The binder covers a mostly β-strand surface of a biotin-requiring enzyme from Burkholderiales, where valines and leucines lie among acidic and other polar side chains, beside an accessible stretch of backbone.

Target sequence: MSEIHLPQDAWQDVEPGTEALLEQWLVKPGDSVKAGQSVAVVVMVKTSIDVLAPEDGVLDQVLIEADATVAQGKPLATLRAA

Starting antibody Fv: VH: QVQLQESGPGLVKPSETLSLTCTVSGFSSKIHFDHWVRQAPGKGLEWLGVIRSDGKAFYNTPFTSRLTISVDTSKNQFSLKLSSVTAADTAVYYCARSGSLLFQHWGQGTLVTVSS VL: EIVLTQSPDFQSVTPKEKVTITCRASQSVGLSLHWYQQKPDQSPKLLIKHASLLMSGIPSRFSGSGSGTDFTLTINSLEAEDAATYYCQQSKEIPLTFGQGTKLEIK

Structure prediction before any mutation:
């Protein structure tokens, strides 16, 4: 079981306490994914970020729903082995 | 069912301030981005700036000294003030709202002419 | 600033033909590239977000592809109502920018 996070550099030059907005999930729980596949789009203050699967697997649980915000350090979803 | 409507004067004299208001109805997301985009007659689309629902605003580089975008959450409105206008500011002005940095819901647009 | 260059600027097209419009970004925008249709005297309408996600209510003859710097909007069998100007827009970073537009007319 691994976690899907925003890349660490997404928070560079962002004021402390700022939250990102999860705009769109591109996959749903139960979908197979490949390492490097875009699984979500997140809006940071000035940028859009494609969130990538860190490894091959199956999307297990969505922890941050679309239209919700995410704080630094919080996982977006869990990924389990196929 | 999301509706945006621009309002304001259609004619502005050179050197004065262009002022527009966008009234929003039917949008329920608590986090949103309120944009202004313009289009000079016969020309393409130009993004002017955005204000986020928390009040943070960001402006396109040529407008940083002349443009103010503000919100009035009690009236579900956001506004544009563009100072020191010239004929080059003649355009159709659109307001737009979305949950992101793309333009899902647009107003109908209002033509503003800058002329003596 | 990310510059978006569309090709072609103008195209006269016969109904039922396949139409391809390209958008090239001056630097990578990942999947943060969106397509709009604008008919005369109307507001732009979002067709496709994030390179390939078709908006609800948009006919399936529209599709988008690409990532990074090279993107394509395809109309698989053109209909007369598709005569319009098409714009790409990047949301990778502020300032947000549009391509210069591609005007499609019916022959």
């Amino acid at each position: 079981m691994s976690e899907i996070h925003l890349p660490q550099d997404a928070w560079q030059d962002v004021e402390p306490g700022t939250e990102a907005l999860l705009e769109q999930w591109l996959v749903k729980p139960g979908d197979s994914v490949k390492a490097g596949q875009s699984v979500a789009v997140v809006v940071m203050v000035k940028t859009s970020i494609d969130v990538l699967a860190p490894e091959d697997g199956v999307l297990d649980q969505v922890l941050i729903e679309a239209d919700a915000t995410v704080a630094q350090g919080k996982p977006l979803a869990t990924l389990r082995a196929a | 069912q999301v509706q945006l409507q621009e309002s304001g004067p259609g004619l502005v004299k050179p050197s004065e301030t262009l002022s527009l208001t966008c009234t929003v109805s039917g949008f329920s997301s608590k986090i949103h981005f309120d944009h202004w985009v313009r289009q000079a007659p016969g020309k393409g689309l130009e993004w002017l700036g955005v204000i986020r629902s928390d009040g943070k605003a960001f402006y396109n580089t040529p407008f940083t000294s002349r443009l103010t975008i503000s919100v009035d959450t009690s009236k579900n409105q956001f506004s544009l003030k563009l100072s020191s206008v010239t004929a080059a500011d003649t355009a159709v002005y659109y307001c737009a709202r979305s949950g992101s940095l793309l333009f899902q819901h647009w107003g109908q647009g209002t033509l503003v002419t800058v002329s003596s | 600033e990310i510059v978006l260059t569309q090709s072609p600027d103008f195209q006269s097209v016969t109904p039922k033909e396949k139409v391809t419009i390209t958008c090239r970004a001056s630097q990578s925008v990942g999947l943060s590239l969106h397509w709009y249709q604008q008919k005369p005297d109307q507001s732009p309408k979002l067709l496709i977000k994030h390179a390939s996600l078709l908006m609800s209510g948009i006919p399936s003859r529209f599709s988008g592809s690409g990532s990074g710097t090279d993107f394509t909007l395809t109309i698989n069998s053109l209909e007369a109502e598709d005569a319009a100007t098409y714009y790409c827009q990047q949301s990778k970073e502020i300032p947000l920018t549009f391509g210069q537009g591609t005007k499609l007319e019916i022959k």

Every structure and every effect on binding here comes from computational prediction, and none is measured. Residues are numbered sequentially along each chain, not by an antibody scheme.

At the start, the heavy chain rests against target Leu21, Val43 and Val45, while light CDR-L3 pairs its backbone with that of target Lys46 and Ser48. Each trial mutates the incumbent, the best design so far.

## Trial 1: light 91

Light Ser91 to Ile changes a CDR-L3 residue whose backbone hydrogen-bonds to target Ser48. Once it is introduced, the predicted interaction weakens sharply, and serine stays. No reliable bound arrangement emerges; a bulky, branched side chain may not fit so near the target strand.

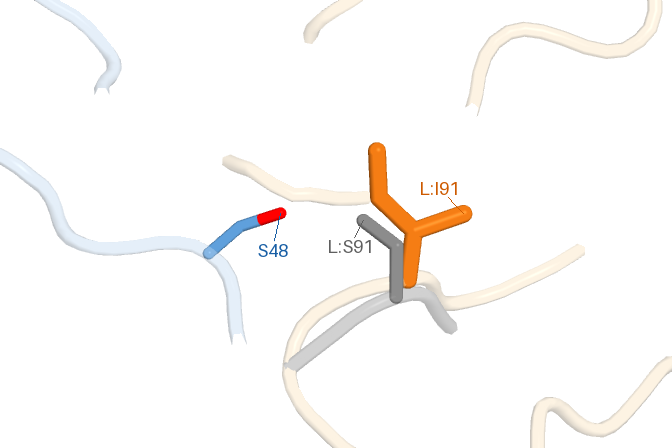
Light Ser91 to Ile beside target Ser48, with the old side chain gray, the new one orange and the target blue. Here and below, any dashes link polar atoms that lie close in one sampled model; the description keeps to bonds found in a majority of the models.

## Trial 2: light 92

Light Lys92 to Arg alters the next residue, which pairs backbone to backbone with target Ser48. The mutation yields a binder predicted to be about equivalent to the incumbent, and is not kept. The pairing survives, as expected for a bond that does not use the side chain.

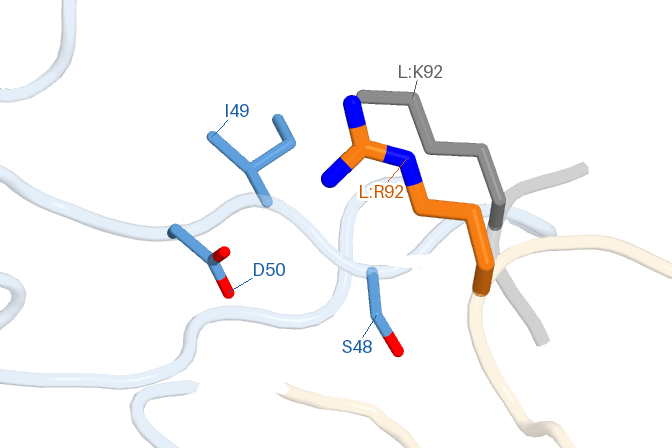
Light Lys92 to Arg, with target Ser48, Ile49 and Asp50.

## Trial 3: light 31

Light Leu31 to Pro replaces a CDR-L1 residue whose backbone hydrogen-bonds to target Asp50. The binder with proline is predicted to outbind the incumbent and takes its place. That bond goes, but the ring lies against target Leu26 and Asp50, and light His50 adds packing with target Glu23. A compact side chain probably sits better here.

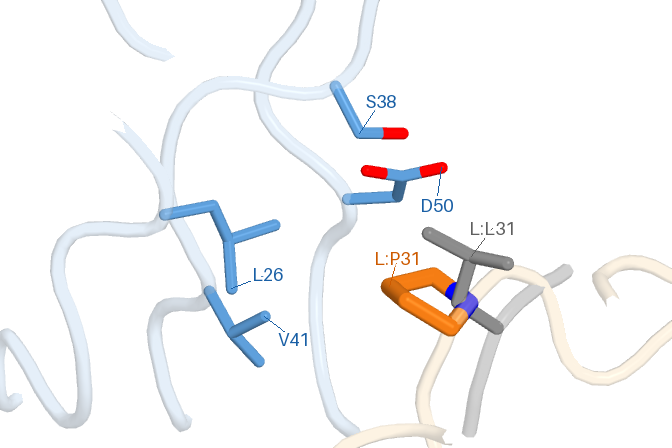
Light Leu31 to Pro, with target Leu26, Ser38, Val41 and Asp50.

## Trial 4: light 32

Light Ser32 to Tyr enlarges a CDR-L1 residue that only grazes target Val41 and Ser48. With tyrosine in place, computed binding weakens greatly, and the mutation is dropped. The binder cannot be placed with confidence, possibly because the ring needs more room than exists.

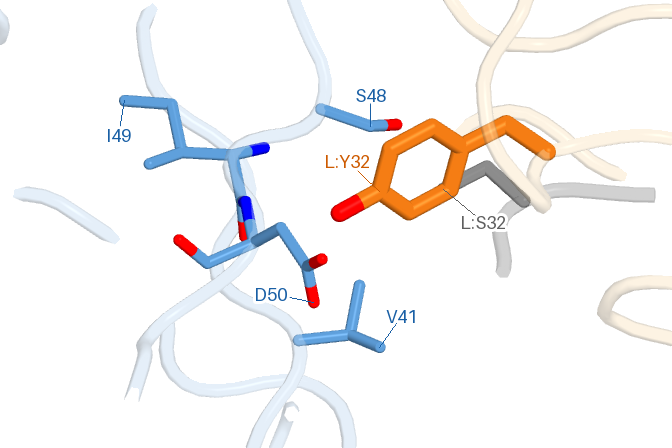
Light Ser32 to Tyr, with target Val41, Ser48, Ile49 and Asp50.

## Trial 5: heavy 58 and 100

Heavy Phe58 to Gly comes with heavy Ser100 to Tyr. The CDR-H2 phenylalanine touches target Val45 and Lys46; the CDR-H3 serine hydrogen-bonds to target Glu23. Together they yield a looser predicted binder, and neither is kept. Glycine makes no lasting contact, while tyrosine meets target Glu23 and Val43 without the hydrogen bond. Either change could be responsible.

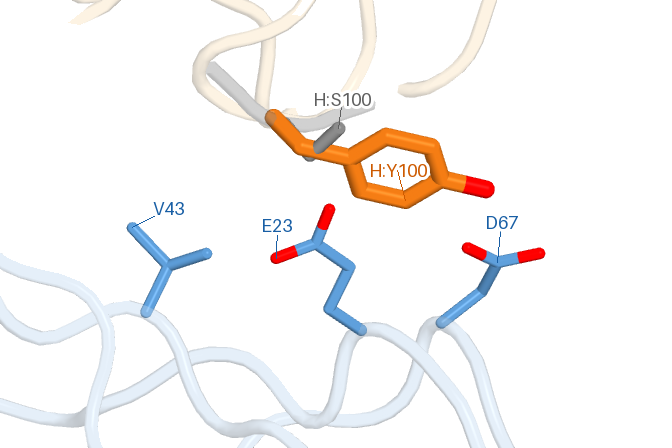
Heavy Ser100 to Tyr, with target Glu23, Val43 and Asp67.

## Trial 6: light 31

Light Pro31 to Val removes the ring lying against target Leu26 and Asp50. The valine design outbinds the incumbent in the prediction and is carried forward. The backbone hydrogen bond to target Asp50 returns, though some heavy-chain packing disappears. Valine plausibly combines compactness with the backbone NH that proline lacks.

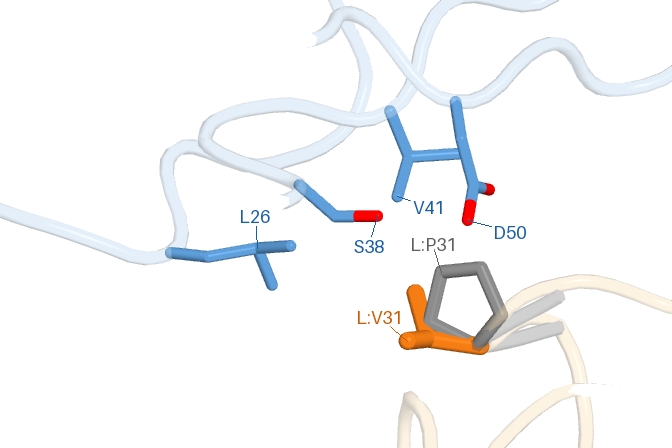
Light Pro31 to Val, with target Leu26, Ser38, Val41 and Asp50.

## Trial 7: light 32

Light Ser32 to Thr adds a methyl group where serine brushes target Val41, Ser48 and Asp50. Once it is added, the modelled interaction strengthens, giving a new incumbent. Threonine packs against target Val41 and Ser48, light Val31 reaches target Ser38, and light Ser91 gains backbone pairing with target Ser48. The methyl seems to fill a gap too small for tyrosine.

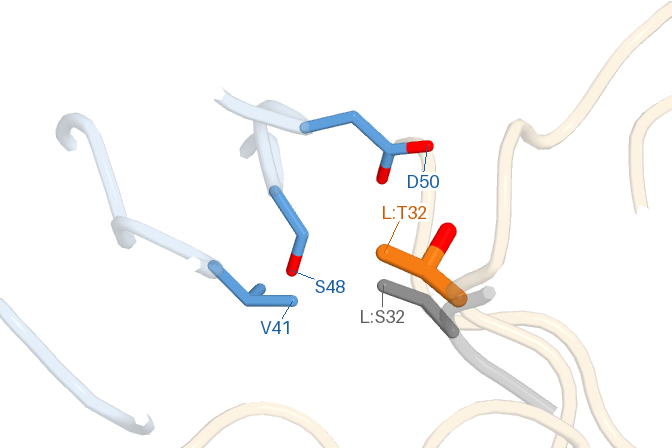
Light Ser32 to Thr, with target Val41, Ser48 and Asp50.

## Trial 8: light 50

Light His50 to Gln replaces a CDR-L2 ring that hydrogen-bonds to target Glu23 and rests against target Glu23, Gln24 and Val41. This yields a far looser predicted binder, so histidine stays. Glutamine keeps the hydrogen bond but packs with target Leu26 and Val41, suggesting that the ring's fit matters beyond its polarity.

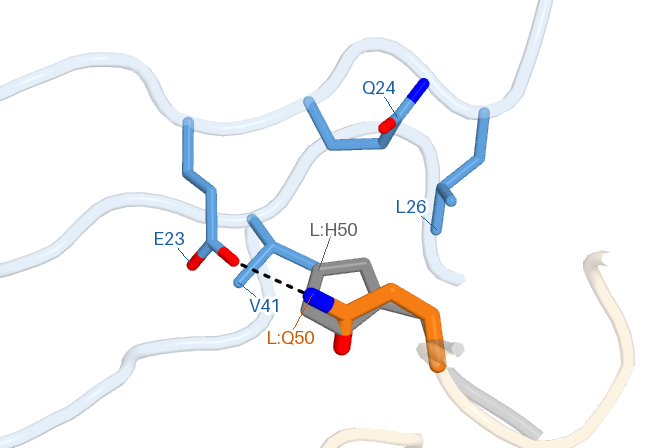
Light His50 to Gln, with target Glu23, Gln24, Leu26 and Val41.

## Trial 9: heavy 100

Heavy Ser100 to Thr changes a residue that now simply leans on target Glu23. The binder with threonine is predicted to underperform the incumbent and is set aside. It gains a hydrogen bond to target Glu23 and touches target Val43, but heavy Leu101 loses that valine and light His50 loses packing with the glutamate. The methyl may displace useful neighbours.

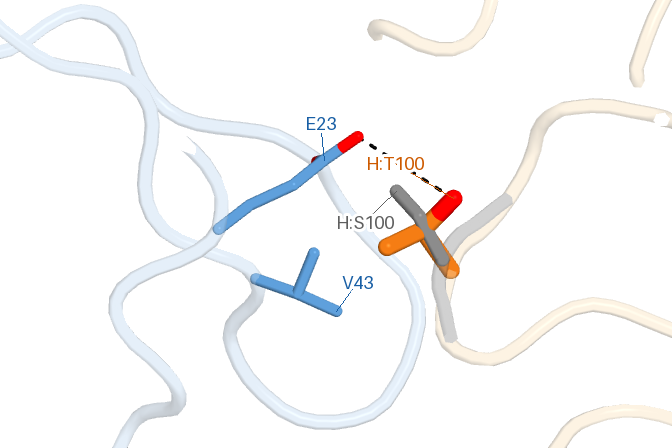
Heavy Ser100 to Thr, with target Glu23 and Val43.

## Trial 10: light 31

Light Val31 to Leu restores the starting residue where valine touches target Ser38 and bonds through its backbone to target Asp50. Once leucine returns, predicted binding weakens markedly, and valine stays. The hydrogen bond persists, but the contact with target Ser38 goes, and light Thr32 leaves target Val41. Leucine is probably too long here.

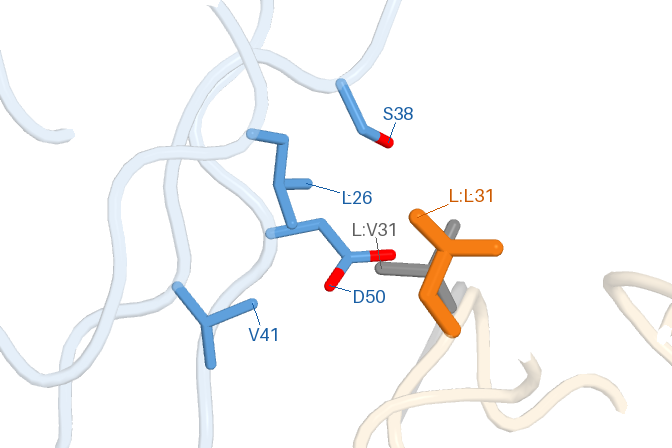
Light Val31 to Leu, with target Leu26, Ser38, Val41 and Asp50.

## Trial 11: heavy 100

Heavy Ser100 to His puts a ring where serine meets target Glu23. Applied to the incumbent, it yields a much looser computed binder and is discarded. Histidine still touches the glutamate, but light Lys92 and Ile94 lose their backbone pairing with target Ser48 and Lys46. Extra bulk may shift the whole Fv.

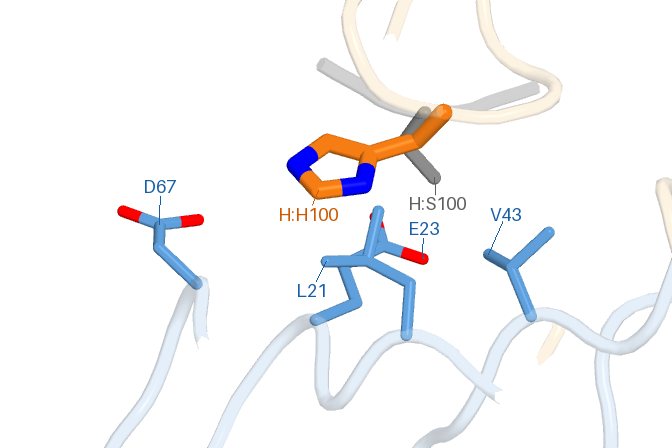
Heavy Ser100 to His, with target Leu21, Glu23, Val43 and Asp67.

## Trial 12: heavy 52 and light 92

Heavy Arg52 to Tyr accompanies light Lys92 to Arg. The CDR-H2 arginine hardly reaches target Val45, and the lysine pairs with the backbone of target Ser48. The binder with both is predicted to outbind the incumbent, and both are kept. Heavy Tyr52 packs against target Val45 and hydrogen-bonds to its backbone; light Arg92 adds a salt bridge to target Asp50. Tyrosine is the likelier cause, since the light mutation alone changed little in an earlier background.

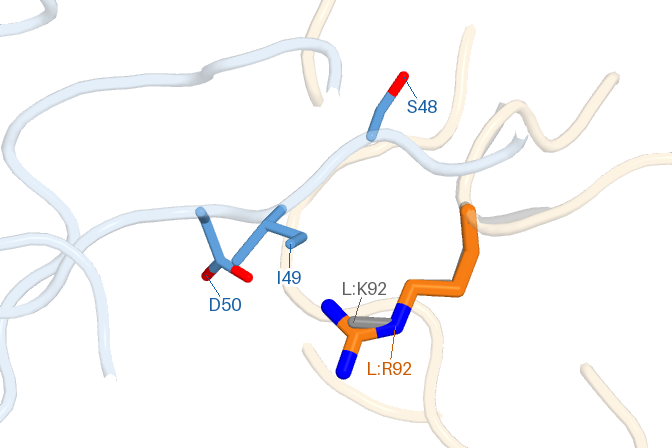
Light Lys92 to Arg, with target Ser48, Ile49 and Asp50.

## Trial 13: light 92

Light Arg92 to Gln removes the charge that pairs with target Asp50. With glutamine introduced, the computed interaction weakens, and arginine stays. Backbone pairing with target Ser48 remains but the salt bridge is gone, suggesting that positive charge helps near the aspartate.

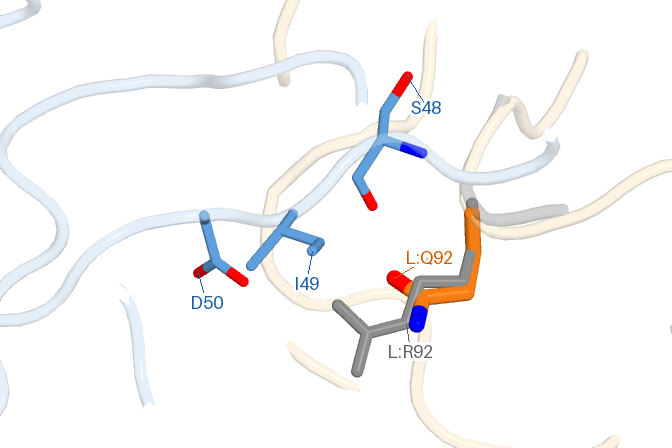
Light Arg92 to Gln, with target Ser48, Ile49 and Asp50.

## Trial 14: light 49

Light Lys49 to Ser shortens a framework residue that forms a salt bridge with target Glu23 and a hydrogen bond with target Gln24. It yields a looser binder in the prediction and is not kept. Serine has no stable target contact, probably lacking both reach and charge, and nearby contacts rearrange.

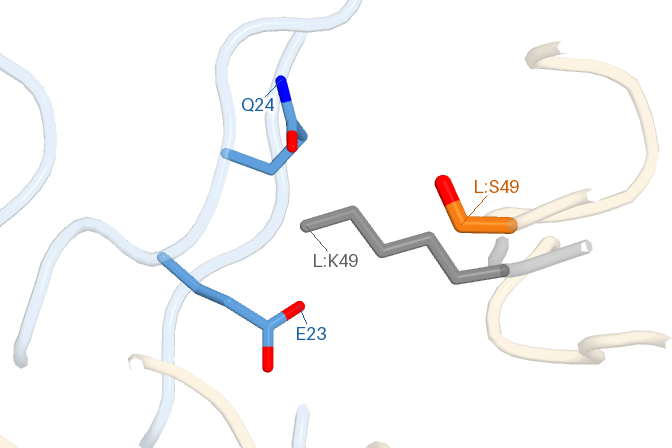
Light Lys49 to Ser, with target Glu23 and Gln24.

## Trial 15: light 92

Light Arg92 to Lys exchanges the partner of target Asp50 for another cation. The binder with lysine roughly matches the incumbent in predicted binding, and arginine stays. Lysine makes no salt bridge, but keeps the backbone pairing and adds a hydrogen bond to the backbone of target Ser48. The bridge itself thus appears dispensable, pointing to heavy Tyr52 as the source of the gain in trial 12.

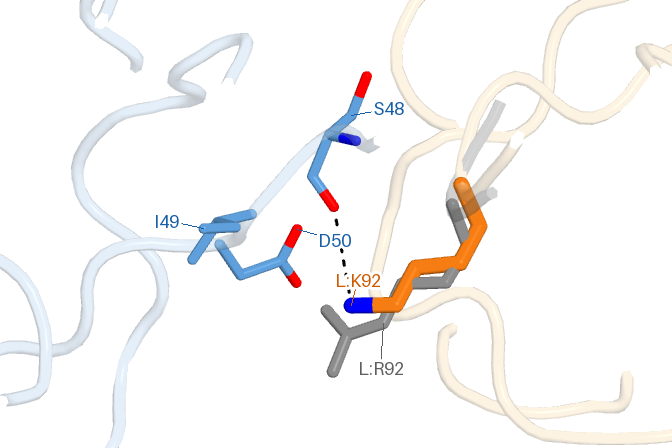
Light Arg92 to Lys, with target Ser48, Ile49 and Asp50.

## Trial 16: light 30 and 92

Light Gly30 to His, in CDR-L1, joins light Arg92 to Asn. Glycine skims target Asp50, while arginine bonds with target Asp50 and Ser48. Once both are introduced, the predicted interaction weakens, and neither is kept. Histidine lies against target Asp50; asparagine trades arginine's bonds for a backbone hydrogen bond to target Thr47. Lost charge and pairing may explain this, but neither mutation is tested alone.

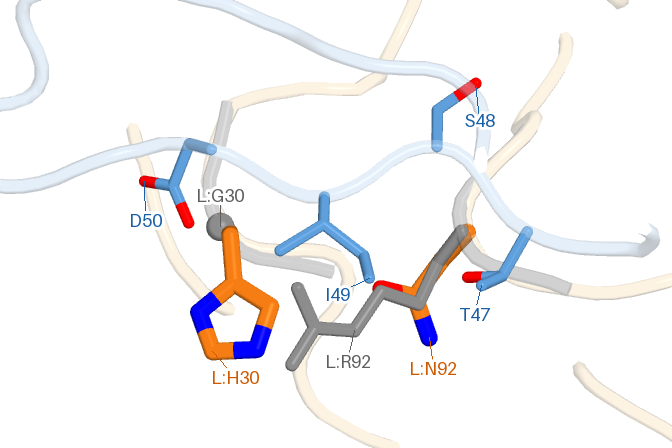
Light Arg92 to Asn and Gly30 to His, with target Thr47, Ser48, Ile49 and Asp50.

## What the predictions favor

The best design comes from trial 12, carrying heavy Arg52 to Tyr and light Leu31 to Val, Ser32 to Thr and Lys92 to Arg. Its predicted binding is far better than at the start, and its interface is confidently modelled.

Final design: VH: QVQLQESGPGLVKPSETLSLTCTVSGFSSKIHFDHWVRQAPGKGLEWLGVIYSDGKAFYNTPFTSRLTISVDTSKNQFSLKLSSVTAADTAVYYCARSGSLLFQHWGQGTLVTVSS VL: EIVLTQSPDFQSVTPKEKVTITCRASQSVGVTLHWYQQKPDQSPKLLIKHASLLMSGIPSRFSGSGSGTDFTLTINSLEAEDAATYYCQQSREIPLTFGQGTKLEIK

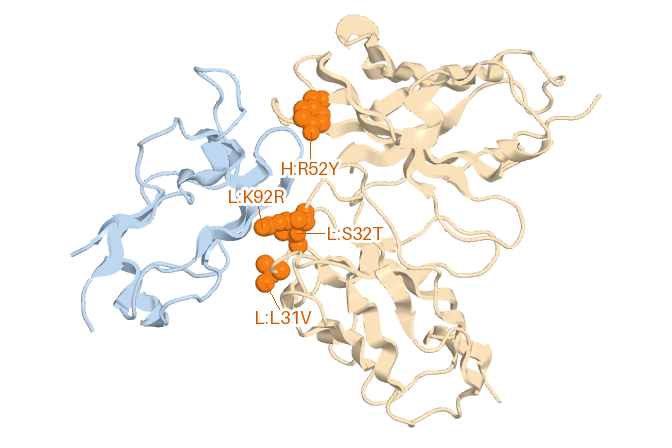
The final complex, with the target pale blue, the binder pale orange and side chains that differ from the start as orange spheres.

The predictions favor a binder that pairs the backbone of light 91, 92 and 94 with target Ser48 and Lys46, keeping light 91 small and light 92 positive, whether lysine or arginine. Compact, β-branched residues suit light 31 and 32. Target Glu23 and Gln24 are best served by the ring of light His50 and the long, charged side chain of light Lys49.

On the heavy chain, the predictions favor tyrosine at 52, against target Val45, and serine at 100. Heavy Ile31, Phe33 and Leu101 cover the hydrophobic patch around target Leu21 and Val43, though no trial varies them. The changes to avoid are large side chains at light 31, 32 or 91, added bulk at heavy 100, loss of the ring at light 50, and loss of positive charge near target Glu23 or Asp50.